Mutating a minibinder against a RusA family endodeoxyribonuclease

The target is a RusA family crossover junction endodeoxyribonuclease from Actinomycetes, one of a group of enzymes that cut branched DNA.

Target sequence: MTDALFAAHARPLVITVLGRPAPQGSKHATLHKQSGRIVTMESSKRVKPWREAVKEATTDAIEAAGHQRLEGPVTVEIAFCFDPPKSAPKRRKIWPTTRTSGDLDKLQRAAFDALTDAGAFRDDSQVVHVTADKWHTDDPDSPLSIPGAVIALKEVAP

Starting binder, 65 residues: MTREELYEELLRELREAEKDLGIKVVEVEVRKKGGRIVSVTVILKEAPKDPLAFARFLARFLERN

In silico complex, binder last:
């Protein structure tokens, strides 16, 4: 499609993915006796469909941007947005600290895996700055009024 | 709205808001699955100063459409 020079000019992306974000679950390592390999397993069933949604959206964005990959240092900013619980106070802001919203580092891990799998960057070790927040969708500061995530990617100038 | 109609309307609104949002839009991508929008992506020439404020603009568009 484009020459190598065009492919080296990475464009910033802002990706909005709808659906309930899911954290990467705990993994249990098992030694596979016949191969000698360590096999890990996910403990959360929701994380696979969520990671696939992020991966698909990211893949589409990369293709629309000329099949780019971020080759240098990367900044990632993510907002994870969740519906508040039914029991939430009407007059008091509460934060998404429930087990179902998940640990922020585990939400970030699932998103990074999806971004890497989609080819946004070669390896998540390229990420030198990350900001991640959890919001309830009824918070006026939340970027989304329905469950989802907003992911901003950019290359840091050398 | 069809995906194509959403694409055209979103692109138009983003270009009208470029000065206010401090962005320069290259392309938009809207993904639908089962008749529902599942993702919206905007490809920019330069990163916005406040990406989450930019995301609120997109969310308001989606809520209207």
């Amino acid at each position: 499609m484009t020459d190598a020079l065009f492919a080296a000019h990475a464009r910033p992306l802002v990706i909005t993915v709808l659906g309930r974000p899911a954290p990467q679950g705990s993994k249990h390592a098992t030694l596979h006796k016949q191969s000698g390999r360590i096999v890990t397993m996910e403990s959360s069933k929701r994380v696979k469909p969520w990671r696939e949604a992020v991966k698909e959206a990211t893949t589409d964005a990369i293709e629309a941007a000329g099949h780019q990959r971020l080759e240098g240092p990367v900044t990632v900013e993510i907002a994870f947005c969740f519906d508040p619980p039914k029991s939430a106070p009407k007059r008091r802001k509460i934060w998404p600290t429930t087990r179902t919203s998940g640990d922020l580092d585990k939400l970030q891990r699932a998103a990074f895996d999806a971004l890497t799998d989609a080819g946004a960057f070669r390896d998540d070790s390229q990420v030198v700055h990350v900001t991640a927040d959890k919001w309830h969708t009824d918070d006026p500061d939340s970027p989304l009024s329905i469950p989802g995530a907003v992911i901003a990617l950019k290359e840091v100038a050398p | 709205m069809t995906r194509e109609e959403l694409y055209e309307e979103l692109l138009r609104e983003l270009r009208e808001a470029e000065k206010d949002l401090g962005i320069k839009v290259v392309e938009v991508e809207v993904r639908k699955k089962g008749g529902r929008i599942v993702s919206v992506t905007v490809i920019l020439k330069e990163a916005p100063k406040d990406p989450l404020a930019f995301a609120r603009f997109l969310a308001r568009f989606l809520e209207r459409n």

The site comprises a target strand (Leu13 to Leu18) with the loop before it, a helix including Glu56 to Ala65, and a loop from Pro140 to Ser145. Every structure and outcome here comes from computation, not measurement. Each variant is compared with the baseline, the best design so far.

Problem. Label the Arg31His variant as a predicted gain, loss or neutral change in binding.

Solution. A predicted loss. The mutation puts a shorter, mostly uncharged side chain in the binder's first strand. Neither design docks convincingly, so contacts cannot explain the difference.

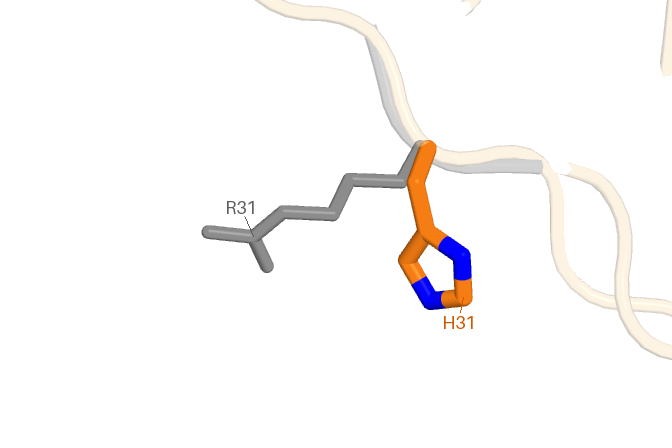
Arg31His, with no target residue near enough to draw; close-ups show the old side chain in gray, the new in orange and target residues in blue. Only one of the repeated predictions is pictured each time, with dashes for its possible hydrogen bonds; the text counts only contacts that most of the models share.

Problem. Is predicted binding preserved in the Glu63Leu variant?

Solution. No, it is probably reduced. A hydrophobic residue replaces an acid in the binder's second helix, but the placement stays uncertain and the cause unknown.

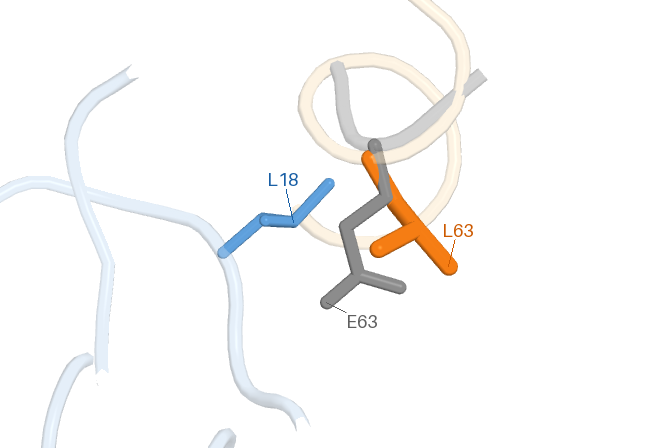
Glu63Leu, shown with target Leu18.

Problem. Would Val40Gln likely compromise the binder's modelled hold on the target?

Solution. Unlikely; the hold is predicted to tighten. A well-defined pose appears, with Gln40, in the binder's second strand, hydrogen-bonded backbone to backbone with target Thr16. Valine has the same backbone groups, so this bond does not explain why glutamine helps. Val40Gln joins the baseline.

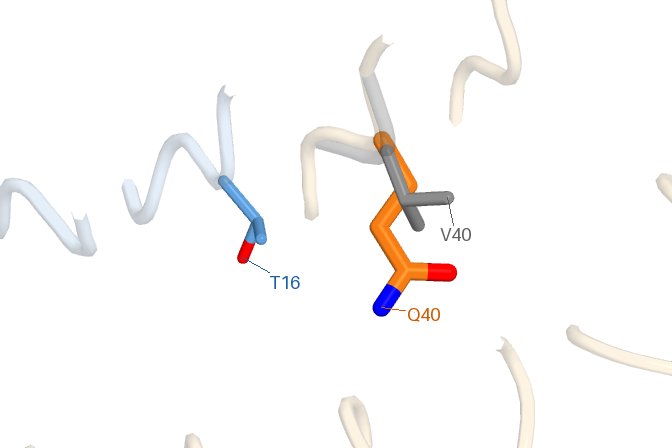
Val40Gln, shown with target Thr16.

Problem. Going by the predictions, should Val42Asn be avoided?

Solution. Yes, predicted binding drops sharply. Binder Val42 continues the strand pairing through a backbone hydrogen bond with target Val14, and with asparagine the pose becomes unreliable. Asparagine is polar and less suited to strands than valine, so it may unsettle the paired segment.

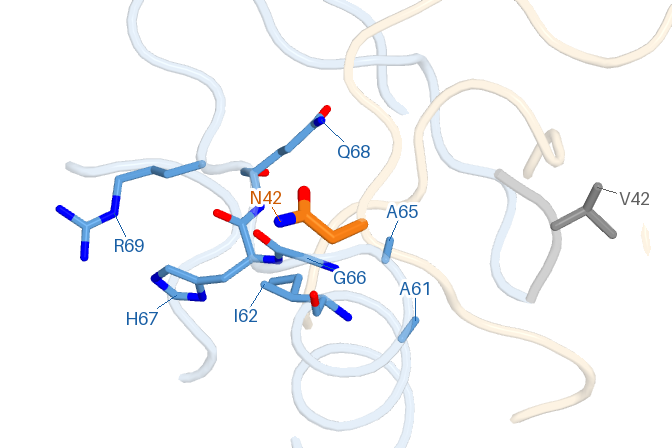
Val42Asn superposed on the baseline pose, with target residues including Ala61, Ile62 and Ala65.

Problem. I need a binder predicted to be at least as good as the baseline. Does Leu44Tyr clear that bar?

Solution. No, it falls far short. Leu44, late in the binder's second strand, makes a backbone hydrogen bond with target Pro12. With the bulkier, aromatic tyrosine, no dependable pose remains, although a backbone contact alone cannot say why.

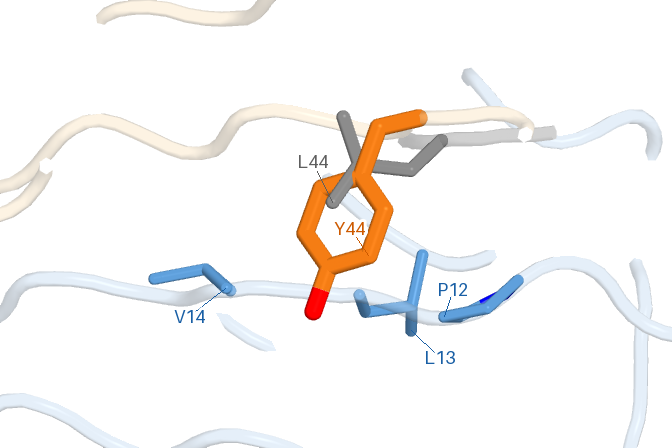
Leu44Tyr, shown with target Pro12, Leu13 and Val14.

Problem. Is Leu44Ala a gain, a loss or neutral for predicted binding?

Solution. A large predicted loss. The pose that pairs this position with target Pro12 is again lost. Since a small side chain fares poorly too, excess bulk cannot be the whole explanation.

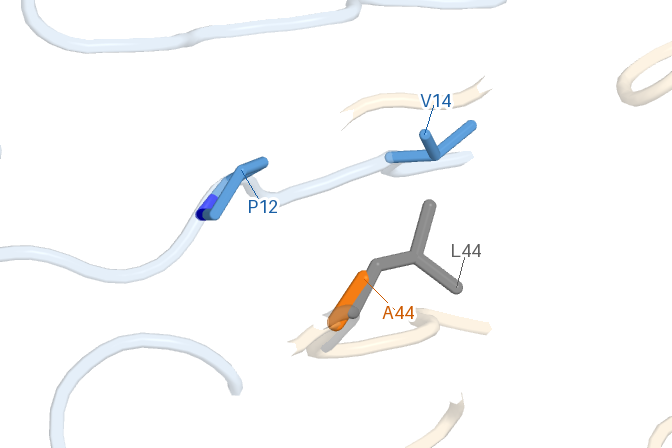
Leu44Ala, shown with target Pro12 and Val14.

Problem. Does the Leu44Asp variant preserve computed binding?

Solution. No, it is greatly reduced in the model, and the pairing with target Pro12 gives way to an uncertain placement. Aspartate is short, charged and poor at forming strands, so it supplies none of leucine's hydrophobic packing.

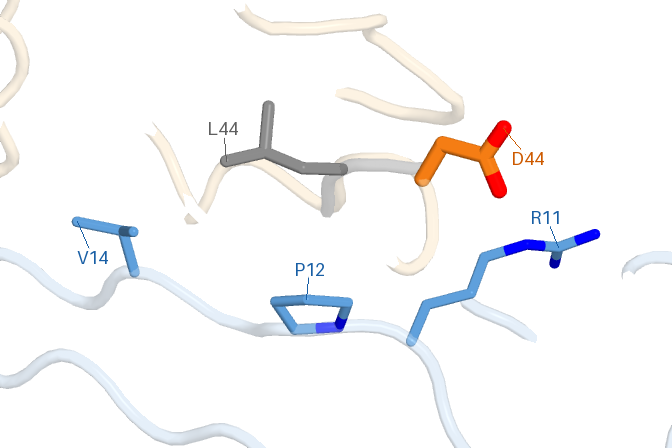
Leu44Asp superposed on the baseline pose, with target Arg11, Pro12 and Val14.

Problem. Is Ile43Tyr expected to compromise the binder's hold?

Solution. Yes, severely, according to the prediction. From the binder's second strand, Ile43 rests against target Arg11, Leu13 and Ala65, between the target's strand and helix. The variant has no convincing pose, perhaps because a broad ring fits this spot less well than a compact, branched side chain.

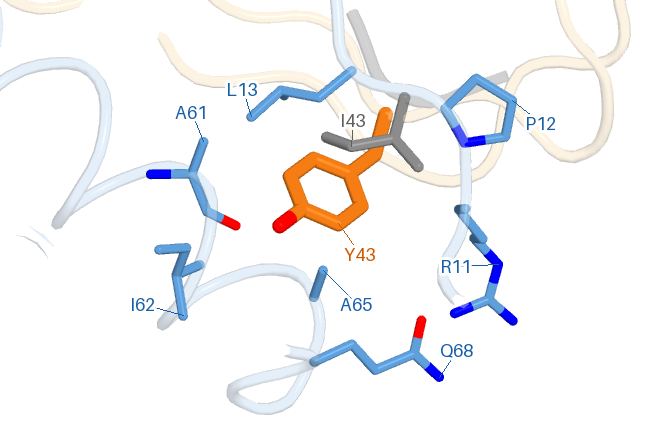
Ile43Tyr, with target residues including Arg11, Leu13 and Ala65.

Problem. Do the predictions argue against Ser39Glu?

Solution. Yes, modelled binding falls steeply. Ser39, in the same binder strand, only grazes target Thr16, Val17 and Ala57, and with glutamate the docking turns uncertain. The nearby target helix carries Glu56 and Asp60, which plausibly repel another acid.

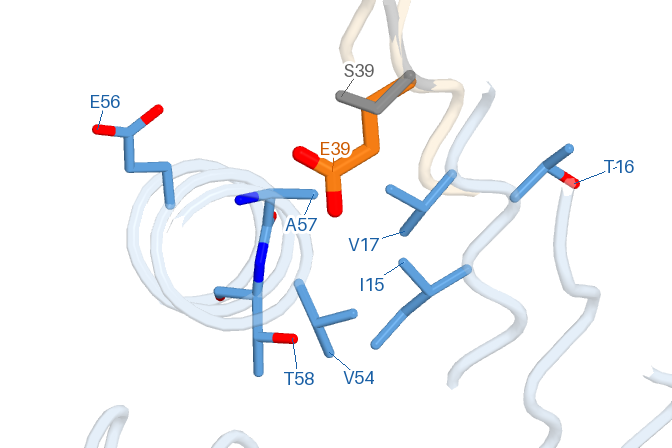
Ser39Glu superposed on the baseline pose, with target residues including Thr16, Val17, Glu56 and Ala57.

Problem. I need to equal or beat the baseline's predicted binding. Does Arg56Ala do so?

Solution. Yes, it roughly matches it. Arg56, in the binder's second helix, lies against target Asp141 and hydrogen-bonds to its backbone, whereas alanine just brushes target Pro143. Binder Lys33 also loses its salt bridge with target Glu56. Meanwhile binder Glu27 meets target Ala64, binder Ile43 meets target Ala61, and binder Thr41 hydrogen-bonds to the backbone of target Ala57. These changes may cancel out. The baseline keeps Arg56.

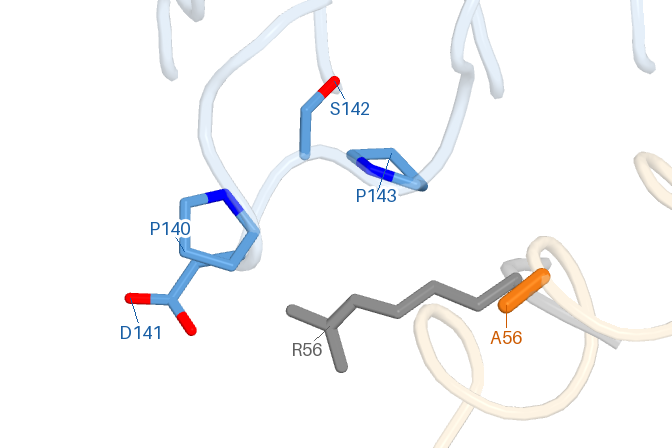
Arg56Ala, shown with target Pro140, Asp141, Ser142 and Pro143.

Problem. Label Ile43Pro as gain, loss or neutral with respect to predicted binding.

Solution. A large predicted loss. The pose that sets isoleucine against target Arg11, Leu13 and Ala65 no longer holds up. Proline has little reach and tends to distort strands, so it probably harms both packing and pairing.

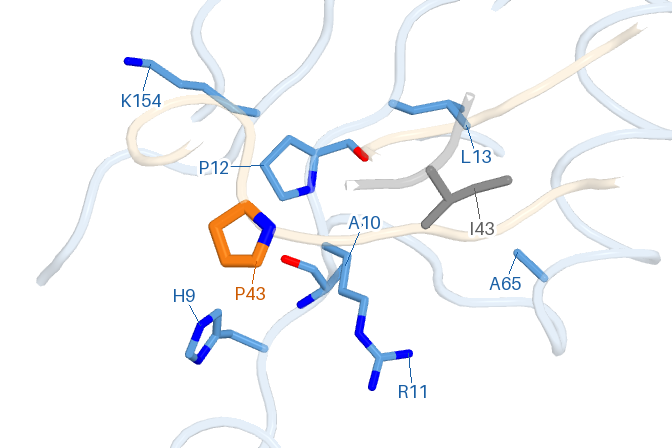
Ile43Pro superposed on the baseline pose, with target residues including Arg11, Leu13 and Ala65.

Problem. Is modelled binding preserved in the Ser39His variant?

Solution. Preserved and greatly improved, by prediction. Where serine made only glancing contact, histidine lies against target Glu56, Ala57 and Asp60 and hydrogen-bonds to Asp60. Binder Glu27 and Ile43 gain contact with target Ala64, while binder Arg31 loses a salt bridge with target Glu56. A ring that can donate a hydrogen bond seems to suit this acidic surface, unlike glutamate. Ser39His joins Val40Gln in the baseline.

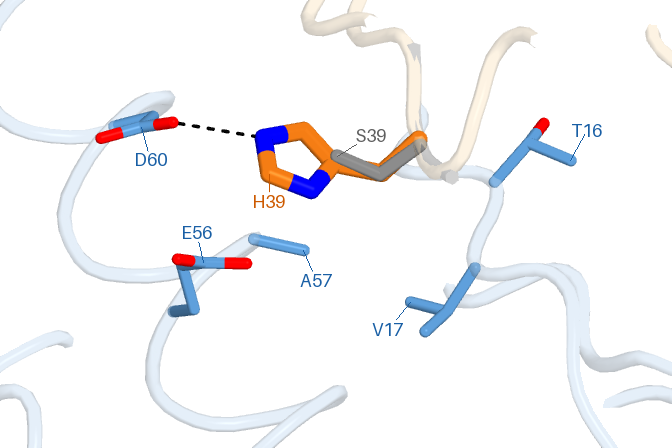
Ser39His, with target residues including Glu56, Ala57 and Asp60.

Problem. Would Ala59Asn likely weaken the computed hold on the target?

Solution. Unlikely; the model has it tightening. Ala59, in the binder's second helix, scarcely reaches target Pro143. Asparagine contacts target Leu144 and hydrogen-bonds to Ser145, including its backbone, while binder Ala55 settles against target Pro143. An amide can both donate and accept hydrogen bonds, which likely suits the loop's exposed polar groups. Ala59Asn is carried forward.

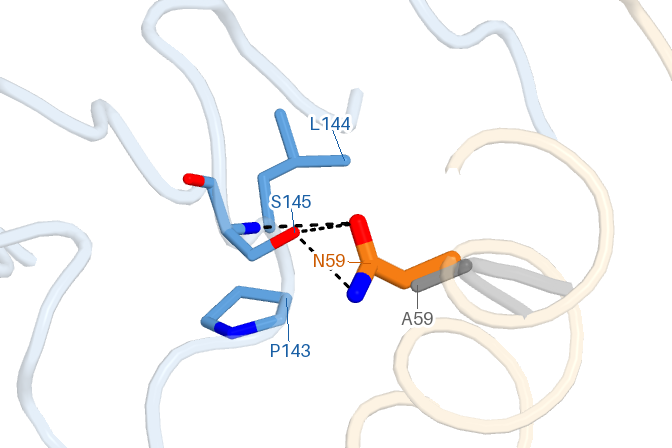
Ala59Asn, shown with target Pro143, Leu144 and Ser145.

Problem. On predicted binding, should Glu46Arg be avoided?

Solution. Not necessarily; it is about neutral. Either side chain, in the loop after the binder's second strand, only skims target Pro12, which may be why reversing the charge matters so little. The baseline keeps Glu46.

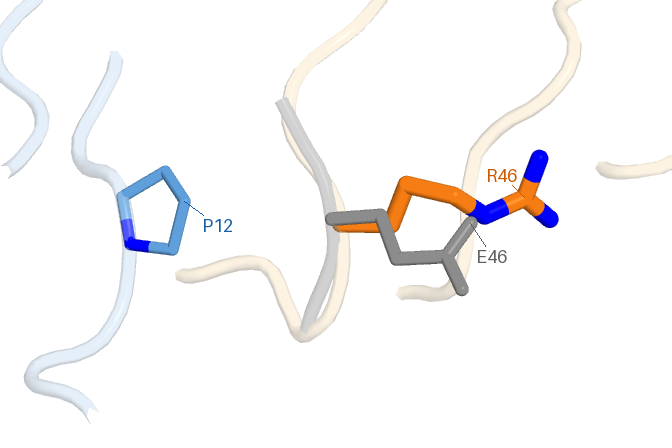
Glu46Arg, shown with target Pro12.

Problem. My bar is the baseline's predicted binding. Does Ile37Gln clear it?

Solution. No, it falls well short. Ile37, early in the binder's second strand, has only marginal contact with target Leu18, yet the variant cannot be placed with confidence. That contact hardly explains so large a drop; isoleucine may instead support the binder's own strand.

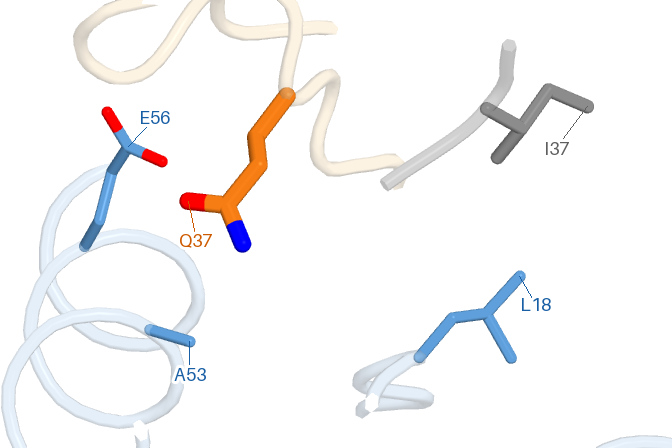
Ile37Gln superposed on the baseline pose, with target Leu18, Ala53 and Glu56.

Problem. Classify Leu44Arg as a predicted gain, loss or neutral change.

Solution. A large predicted loss, again without a reliable pose to retain the backbone bond to target Pro12. Aromatic, small, acidic and basic replacements all fare badly, suggesting that leucine's size and aliphatic character matter, perhaps for holding the binder's strand in shape.

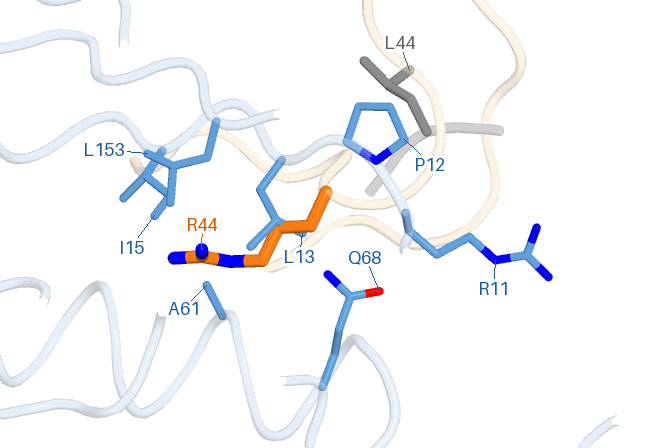
Leu44Arg superposed on the baseline pose, with target residues including Arg11, Pro12 and Leu13.

The best design overall is Ser39His/Val40Gln/Ala59Asn, with a confidently modelled interface and far better predicted binding than the start.

Final sequence: MTREELYEELLRELREAEKDLGIKVVEVEVRKKGGRIVHQTVILKEAPKDPLAFARFLNRFLERN

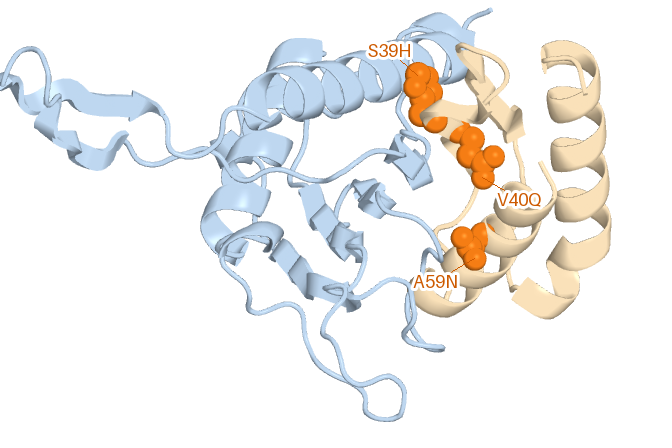
The final complex, with the target in pale blue, the binder in pale orange and the mutated side chains as orange spheres.

The predictions favor a binder that pairs a strand with the target's. Binder Val38, Gln40, Val42 and Leu44 make backbone hydrogen bonds with target Leu18, Thr16, Val14 and Pro12, respectively. Glutamine is preferred to valine at binder position 40, but branched hydrophobic side chains are favored at 37, 42, 43 and 44, with Ile43 packing between the target's strand and helix.

Facing the acidic target helix, the models favor a hydrogen-bonding ring at binder position 39, accompanied in the final design by salt bridges from binder Arg31 to target Asp60 and binder Lys33 to target Glu56. Facing the target loop, they favor an amide at binder position 59 that reaches Ser145. Binder positions 46 and 56 tolerate the mutations tried. The predictions argue against an acid at 39, polar replacements at 37 and 42, tyrosine or proline at 43, and every tested substitute for Leu44.